# Redesigning a minibinder against the response regulator Rcp1

An arginine stood out on one helix of the target, the response regulator Rcp1 from Sporocytophaga, placing a positive charge beside a patch of hydrophobic side chains. The binder was a helical miniprotein of 90 residues. All structures and outcomes described here came from computation, with no experimental measurement.

Target sequence: MKIENVLLIDDDNITNFINQRLLRKLNVASNITTATNGYEGLEYVHKFCRNFNNCSHLIFLDIKMPVMDGIEFLREFNTLNLPNKENINIIMLSTSSNENDIRQIEKFKVREFLTKPLTEEKILKVLQDWESYCHE

Starting binder: MSELEKILDKFLEILEKTIPFEEFDDEEDFFRYLDKRFDKLEERFLKELAGVSPEERRKFSEKFEKGIEQIAEKYREVQRERKKEEEENQ

Here is the predicted structure of the unmutated complex.
């Protein structure tokens, strides 16, 4: 089953290039977009929600970024009053987990926490639970 | 290491040596070029990959993606060296 939109938010354009190519070759999404910071990502989220009703959307969100990091993105995202915001599923990406980052994330509606690098196996495993990411 | 993975290593080595890294001032242009080169490389292996196990196909894909990353990082290294040289000449 195809995801309508995937947004990759990572400050490293090599990482975005690799992940975008991986998602394209797996053919799991209709549209794939990249952003290099949280602010740019939020601008794209506004675009997503204005034009869609009951679509499953997936965001891969890096925690450590300049300008607006992943935690700051989550705070701003949580304040948005958007139609169908519940159809946007956020997966956090980190090079490692620590208790402080996990604690800050737990108060937000985040679908999952994954370690970098993103791989075919990790993507396919996330998609095994695809129905839980989609609301009617 | 599988025979296909060894062959891929040889193609990746040749590709890295033949890419004109210095001709790309814009990273986005380099990524478009690199994307096309790797698409052609994948086409080279399509028939062979159809005949291997899912596990072998997965390992090949992982090595393939690692190769893309390594070449992209080399592009950045080349660009850093060019920028350093420009600063020293100013």
């Amino acid at each position: 089953m195809k995801i309508e939109n995937v947004l990759l938010i990572d400050d490293d354009n090599i990482t975005n290039f690799i992940n975008q190519r991986l998602l394209r070759k797996l053919n799991v999404a209709s549209n794939i977009t990249t952003a290099t910071n949280g602010y740019e990502g939020l601008e794209y989220v506004h675009k997503f929600c204005r034009n869609f009703n009951n679509c499953s959307h997936l965001i891969f969100l890096d925690i450590k970024m300049p300008v607006m990091d992943g935690i700051e993105f989550l705070r701003e995202f949580n304040t948005l009053n958007l139609p169908n915001k519940e159809n946007i599923n956020i997966i956090m990406l980190s090079t490692s987990s620590n208790e402080n980052d996990i604690r800050q994330i737990e108060k937000f509606k985040v679908r999952e926490f994954l370690t970098k690098p993103l791989t075919e196996e990790k993507i396919l495993k996330v998609l095994q639970d695809w129905e839980s990411y989609c609301h009617e | 290491m599988s025979e296909l993975e060894k062959i891929l290593d040889k193609f990746l080595e040749i590709l890295e040596k033949t890419i004109p890294f210095e001709e790309f001032d814009d990273e986005e242009d380099f990524f478009r070029y690199l994307d096309k080169r790797f698409d052609k490389l994948e086409e080279r292996f399509l028939k062979e990959l159809a005949g291997v196990s899912p596990e072998e196909r997965r390992k090949f894909s992982e090595k393939f993606e690692k190769g893309i990353e390594q070449i992209a990082e080399k592009y950045r290294e080349v660009q850093r060296e060019r920028k350093k040289e420009e600063e020293e000449n100013q």

That arginine, Arg21, formed salt bridges with Asp35, Asp39 and Glu42 on the binder's second helix, while Phe31 and Leu34 of the same helix lay against target Phe17. The binder's third helix covered target Ile14 and Ile18. Each trial mutated the best binder so far, called the reference.

Trial 1. The predicted consequence of Arg58→Ala and Glu69→Ile, both in the third helix, was stronger binding. Position 58 gave up a marginal contact with target Glu121, while Ile69 stayed on target Ile18, now joined by binder Glu65. A hydrophobic side chain probably suited Ile18 better than a carboxylate, although the mutations were not tested separately. Both were carried forward.

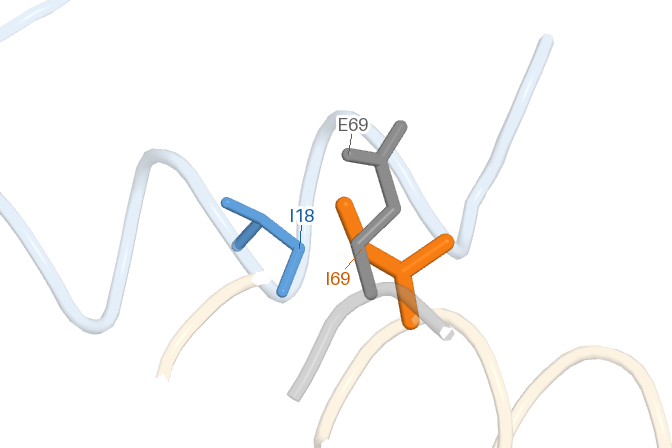
Glu69→Ile beside target Ile18, with the old side chain gray, the new one orange and the target blue. These views use one predicted model apiece and draw its polar contacts as dashes; the discussion ignores those that don't recur across predictions.

Trial 2. Following Asp39→His and Glu42→Gln in the second helix, the target was predicted to be bound far worse than by the reference. Both acids had paired with target Arg21 and Lys25, and Asp39 also with Arg24. The variant could not be placed reliably, plausibly because two negative charges facing this basic patch disappeared at once.

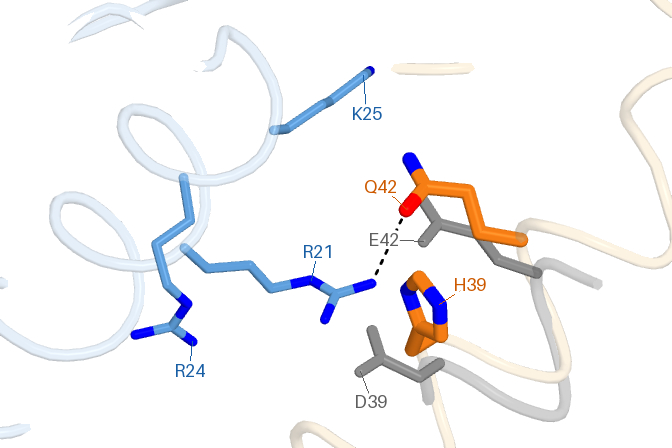
Asp39→His and Glu42→Gln with target Arg21, Arg24 and Lys25.

Trial 3. For the binder carrying Glu65→Trp and Ile69→Val, the modelled association was disfavored relative to the reference. Trp65 kept target Ile18 and reached Pro117, but the shorter Val69 only grazed Ile14 and Ile18, and binder Asp39 lost its bridge to target Arg24. The added ring apparently did not make up for these losses.

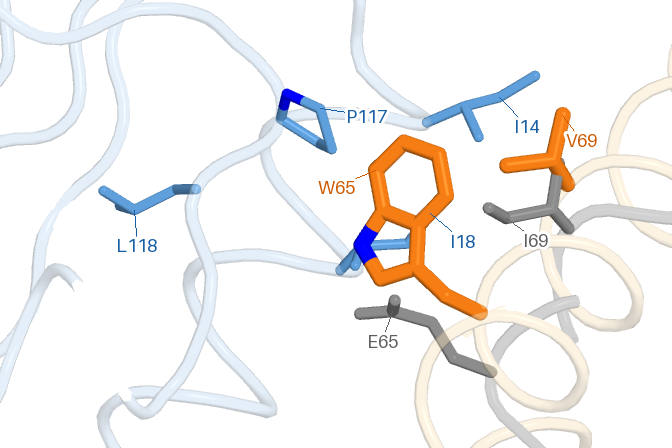
Glu65→Trp and Ile69→Val with target Ile14, Ile18, Pro117 and Leu118.

Trial 4. In predicted binding, the variant with Ile69→Leu and Arg76→Gln was essentially unchanged. Leu69 loosened its hold on target Ile18, and Gln76 kept target Ile14 but lost the salt bridge to Asp12. A new contact between binder Ile68 and target Arg21 may have compensated. The reference stayed as it was.

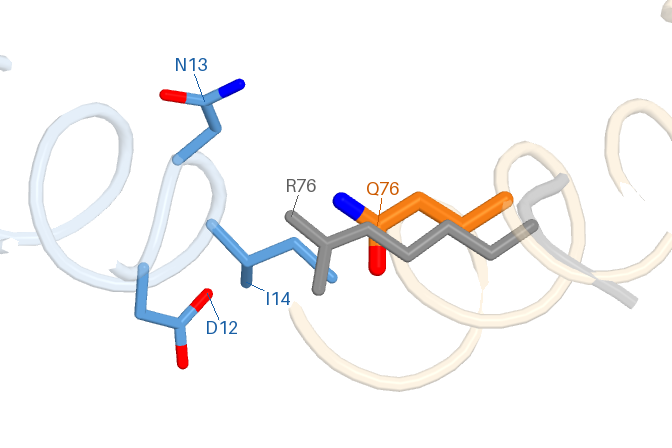
Arg76→Gln with target Asp12, Asn13 and Ile14.

Trial 5. The computed consequence of Asp35→Thr, Ile68→Val and Glu73→Asp was greatly weakened binding. Asp35 had bridged target Arg21 and Arg24, while Ile68 and Glu73 had covered the hydrophobic patch. No dependable complex emerged; the lost charge and the shorter side chains were both possible causes.

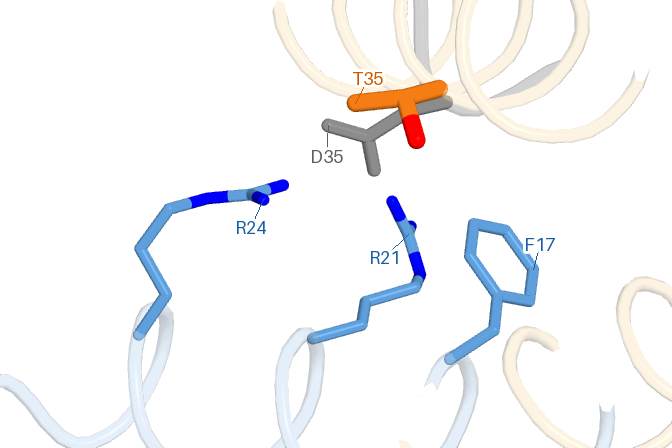
Asp35→Thr with target Phe17, Arg21 and Arg24.

Trial 6. Following Glu65→Gln and Ile68→Pro, the target was expected to be bound about as well as by the reference. Gln65 left target Ile18, while Pro68 kept Ile18 but lost Phe17. Proline usually disrupts a helix, and the contacts did not explain this tolerance. Neither mutation was kept.

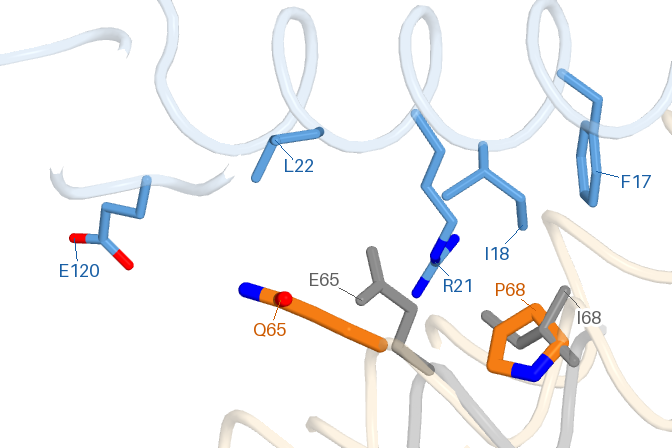
Ile68→Pro and Glu65→Gln near target Phe17, Ile18 and Arg21.

Trial 7. With Asp35→Trp, Phe38→Glu and Phe64→Asp, the modelled association was strongly disfavored. Tryptophan could not reproduce the salt bridges of Asp35, and the binder found no convincing position. Both phenylalanines had only brushed target Arg21, so charges in their place may have disturbed the binder's own core.

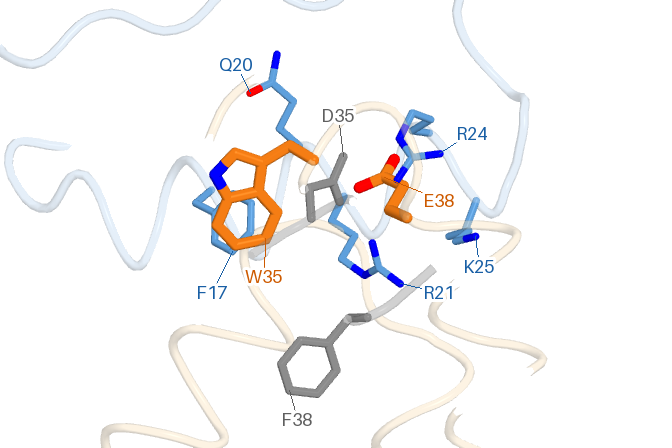
Asp35→Trp and Phe38→Glu, laid onto the earlier pose, near target Phe17, Arg21 and Arg24.

Trial 8. In computed binding, the variant with Leu34→Met and Glu42→Phe was severely impaired. Leu34 had rested on target Phe17, and Glu42 had paired with Arg21 and Lys25. No trustworthy arrangement was found, perhaps because an aromatic ring could not replace those salt bridges, though Met34 may have contributed.

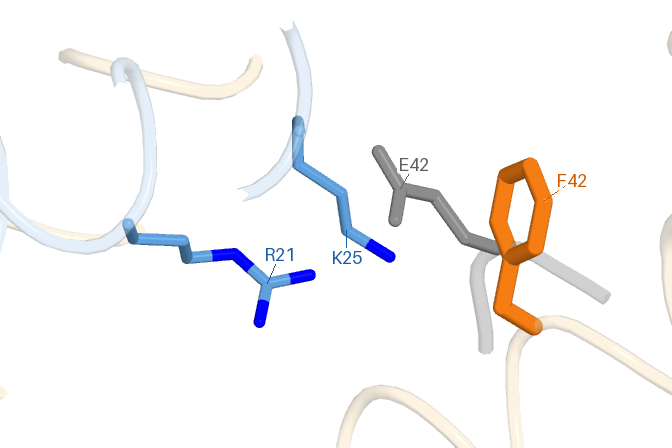
Glu42→Phe, laid onto the earlier pose, with target Arg21 and Lys25.

Trial 9. The predicted consequence of Phe11→Glu and Glu73→His was strengthened binding. Position 11, in the binder's first helix, had no lasting target contact before or after. His73 lay on target Ile14 as the glutamate had, and binder Ile68 gained target Arg21 while Glu65 left Ile18. Removing an acid near target Asp12 may have eased repulsion, but neither mutation was tested alone. Both entered the reference.

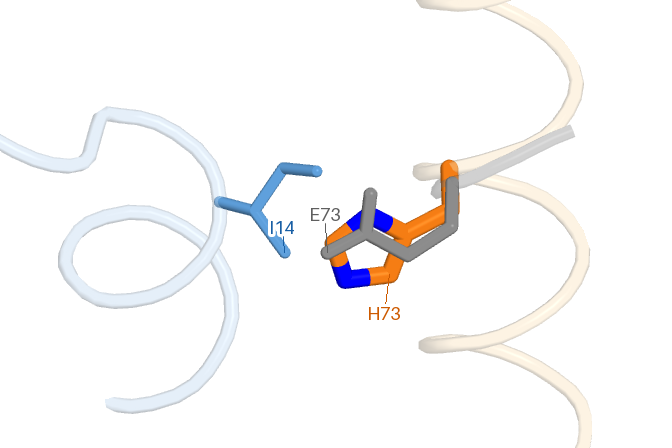
Glu73→His beside target Ile14.

Trial 10. Following Glu42→Asp and Arg76→Glu, the target was predicted to be bound worse than by the reference. Asp42 retained the bridges to target Arg21 and Lys25, whereas Glu76 lost the one to Asp12, and binder Ile68 slipped off Arg21. Since neutral Gln76 had been tolerated, a negative charge near Asp12 was a reasonable suspect.

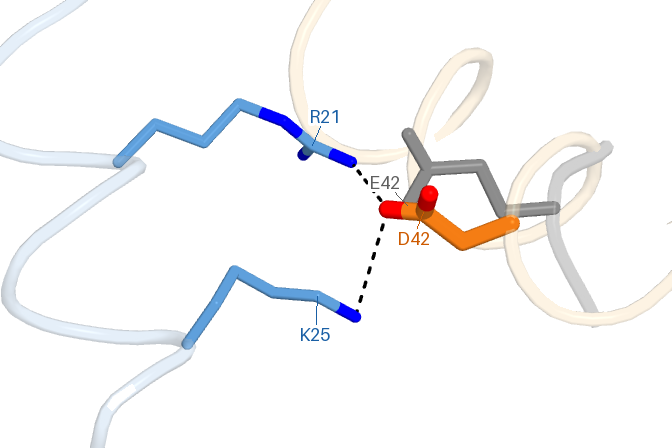
Glu42→Asp with target Arg21 and Lys25.

Trial 11. For the binder carrying Phe31→Lys and Ile68→Tyr, the computed association was heavily disfavored. Phe31 had covered target Asn13, Ile14 and Phe17, and Ile68 had sat among Phe17, Ile18 and Arg21. A bulky tyrosine might have crowded that space, but without a reliable structure the two effects could not be separated.

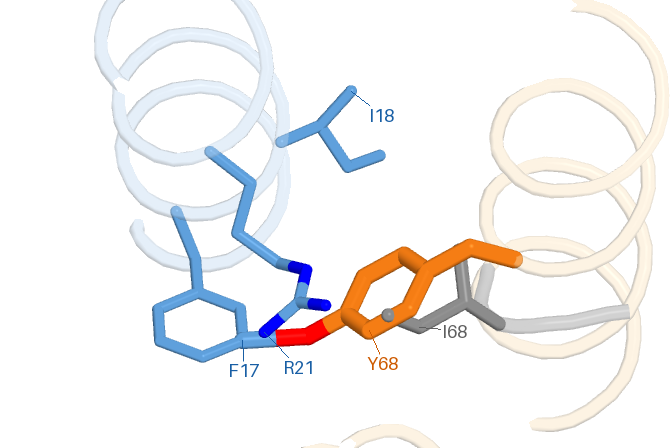
Ile68→Tyr with target Phe17, Ile18 and Arg21.

Trial 12. In predicted binding, the variant with Phe31→Asp and His73→Met was greatly impaired. Asp31 kept target Phe17 but lost Asn13 and Ile14, while Met73 remained on Ile14. A short carboxylate is costly to strip of water against a hydrophobic surface, which may explain the decline, as may the loss of the histidine.

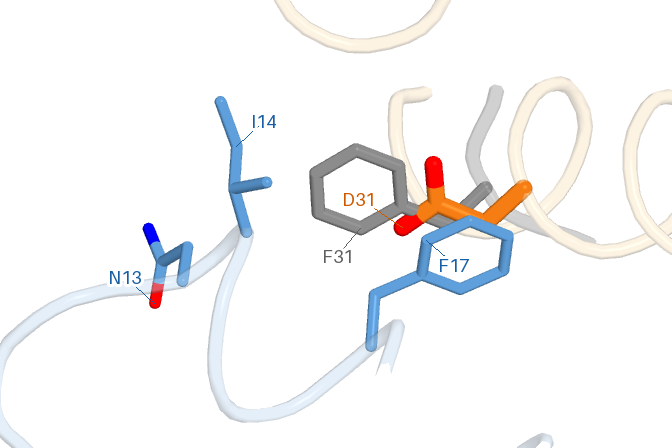
Phe31→Asp with target Asn13, Ile14 and Phe17.

Trial 13. The modelled consequence of Phe31→Leu, Ile68→Ala and Ala72→Val was weaker binding. Val72 stayed on target Ile14, but binder positions 31 and 73 lost it, and the small Ala68 scarcely reached target Phe17 and Ile18. Thinner coverage of the hydrophobic patch was a likely reason.

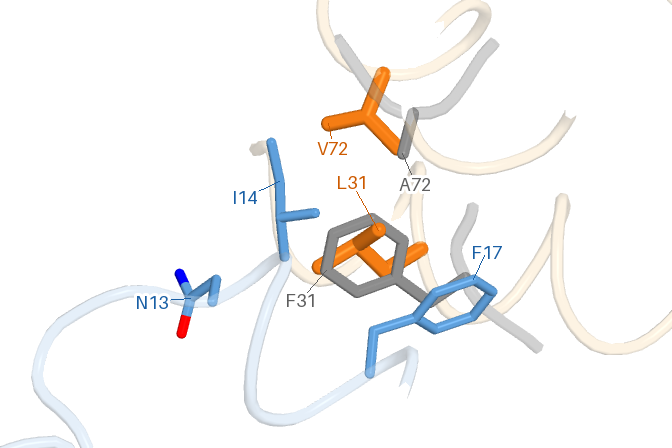
Phe31→Leu and Ala72→Val with target Asn13, Ile14 and Phe17.

Trial 14. Following Asp39→Gly and Ala72→Arg, the target was expected to be bound much worse than by the reference. Asp39 had bridged target Arg21 and Arg24, and Ala72 had fitted against Ile14. The variant's placement was uncertain; glycine may have destabilized the second helix, and arginine may have been too large beside Ile14.

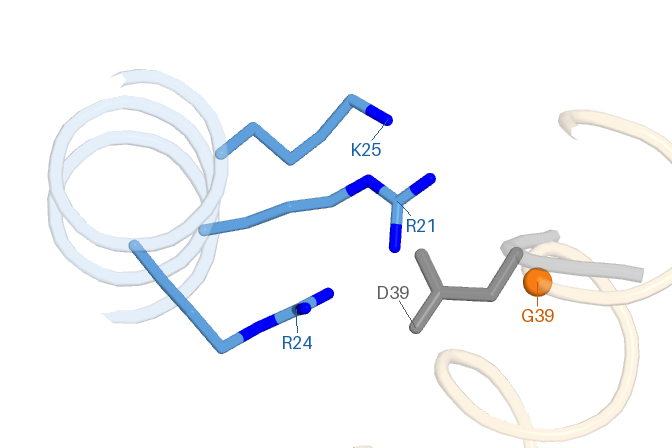
Asp39→Gly, laid onto the earlier pose, with target Arg21, Arg24 and Lys25.

Trial 15. For the binder carrying Phe30→Met, Phe31→Lys and Asp39→Ser, the predicted association was favored over the reference. Met30 just reached target Ile14, Lys31 kept only Phe17, and Ser39 replaced its predecessor's salt bridges with a hydrogen bond to Arg21. Binder Phe38 settled onto target Ile18 and Arg21, while Asp35 left Phe17 and Arg24, suggesting that the binder had shifted to a better fit. Lys31 had also appeared in trial 11, so its companions evidently mattered. All three mutations were carried forward.

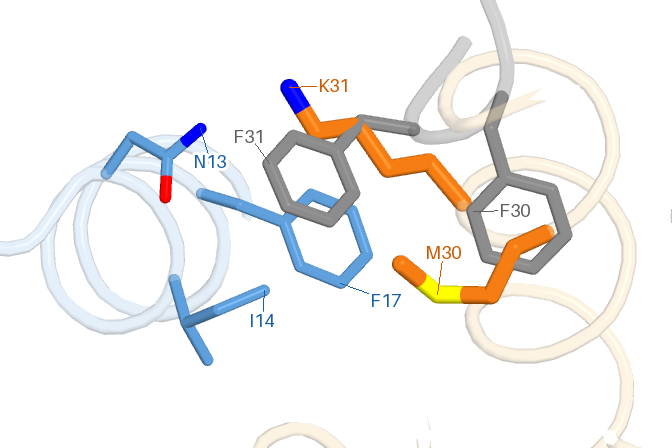
Phe31→Lys and Phe30→Met with target Asn13, Ile14 and Phe17.

Trial 16. In computed binding, the variant with Arg57→Phe, Glu62→Lys and Glu65→Asp was severely impaired. In the reference, Arg57 bridged target Glu120 and Glu121, and both binder glutamates leaned on target Pro117. These contacts vanished, and Asp65 paired with target Lys25 but sat close to the like-charged Glu120. The third helix seemed to have lost its grip on the Pro117 loop.

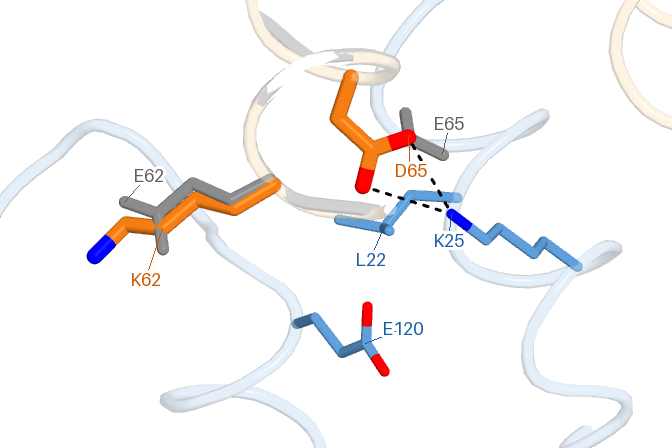
Glu65→Asp and Glu62→Lys, with the old binder laid onto the new pose, near target Leu22, Lys25 and Glu120.

Trial 17. The predicted consequence of Glu65→Asp, Lys66→Arg and Ile69→Lys was much weaker binding. Asp65 moved from target Pro117 and Thr119 to Ile18, Arg66 lost Pro117, and Lys69 stayed on Ile18. Leaving the loop and pressing charged groups against a hydrophobic residue probably both carried a cost.

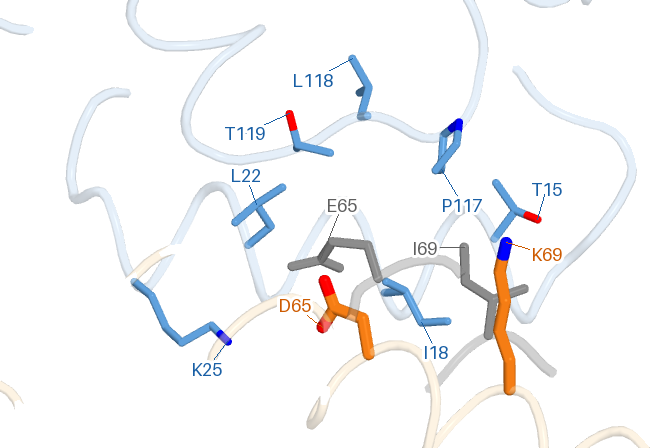
Glu65→Asp and Ile69→Lys near target Ile18, Pro117 and Thr119.

Trial 18. Following Ala58→Leu and Glu65→Phe, the target was predicted to be bound far worse than by the reference. Leu58 touched target Glu120 as well as Glu121, and Phe65 exchanged Pro117 and Thr119 for Ile18, Leu22 and Leu118. However, binder Arg57 lost its salt bridges and binder Glu62 approached target Glu121, so poorer electrostatics may have outweighed the new hydrophobic contacts.

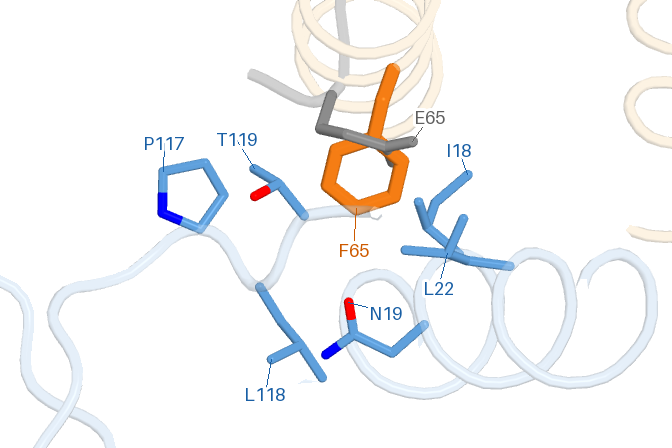
Glu65→Phe near target Ile18, Leu22, Pro117, Leu118 and Thr119.

The best design came from trial 15 and was predicted to bind far better than the start. It carried Phe11→Glu, Phe30→Met, Phe31→Lys, Asp39→Ser, Arg58→Ala, Glu69→Ile and Glu73→His.

Final binder: MSELEKILDKELEILEKTIPFEEFDDEEDMKRYLDKRFSKLEERFLKELAGVSPEERAKFSEKFEKGIIQIAHKYREVQRERKKEEEENQ

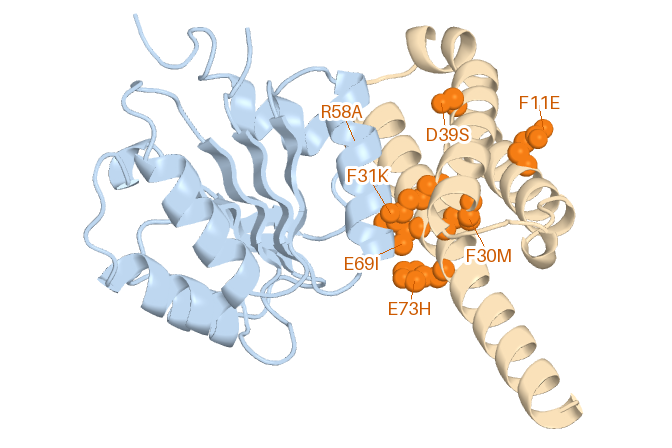
The final complex, with the target pale blue, the binder pale orange and side chains that differ from the start as orange spheres.

The predictions favored a hydrophobic center flanked by complementary charges. At the center, binder Leu34 and Lys31 covered target Phe17, and Phe38, Ile68 and Ile69 surrounded target Ile18. Acids at binder positions 35 and 42 met target Arg21, the latter also reaching Lys25, while a hydrogen-bonding serine sufficed at 39 in the final setting. At one end, binder His73 and Arg76 engaged target Asp12. At the other, binder Arg57 paired with target Glu120 and Glu121, and the long side chains of binder Glu62, Glu65 and Lys66 rested on target Pro117.

The predictions disfavored variants that removed the acid at 35 or 42, placed an acid at 31 or 76, put lysine at 69, shortened Glu65, or introduced bulky side chains at 58, 65, 68 or 72. Because every trial combined mutations, each of these preferences remained an inference.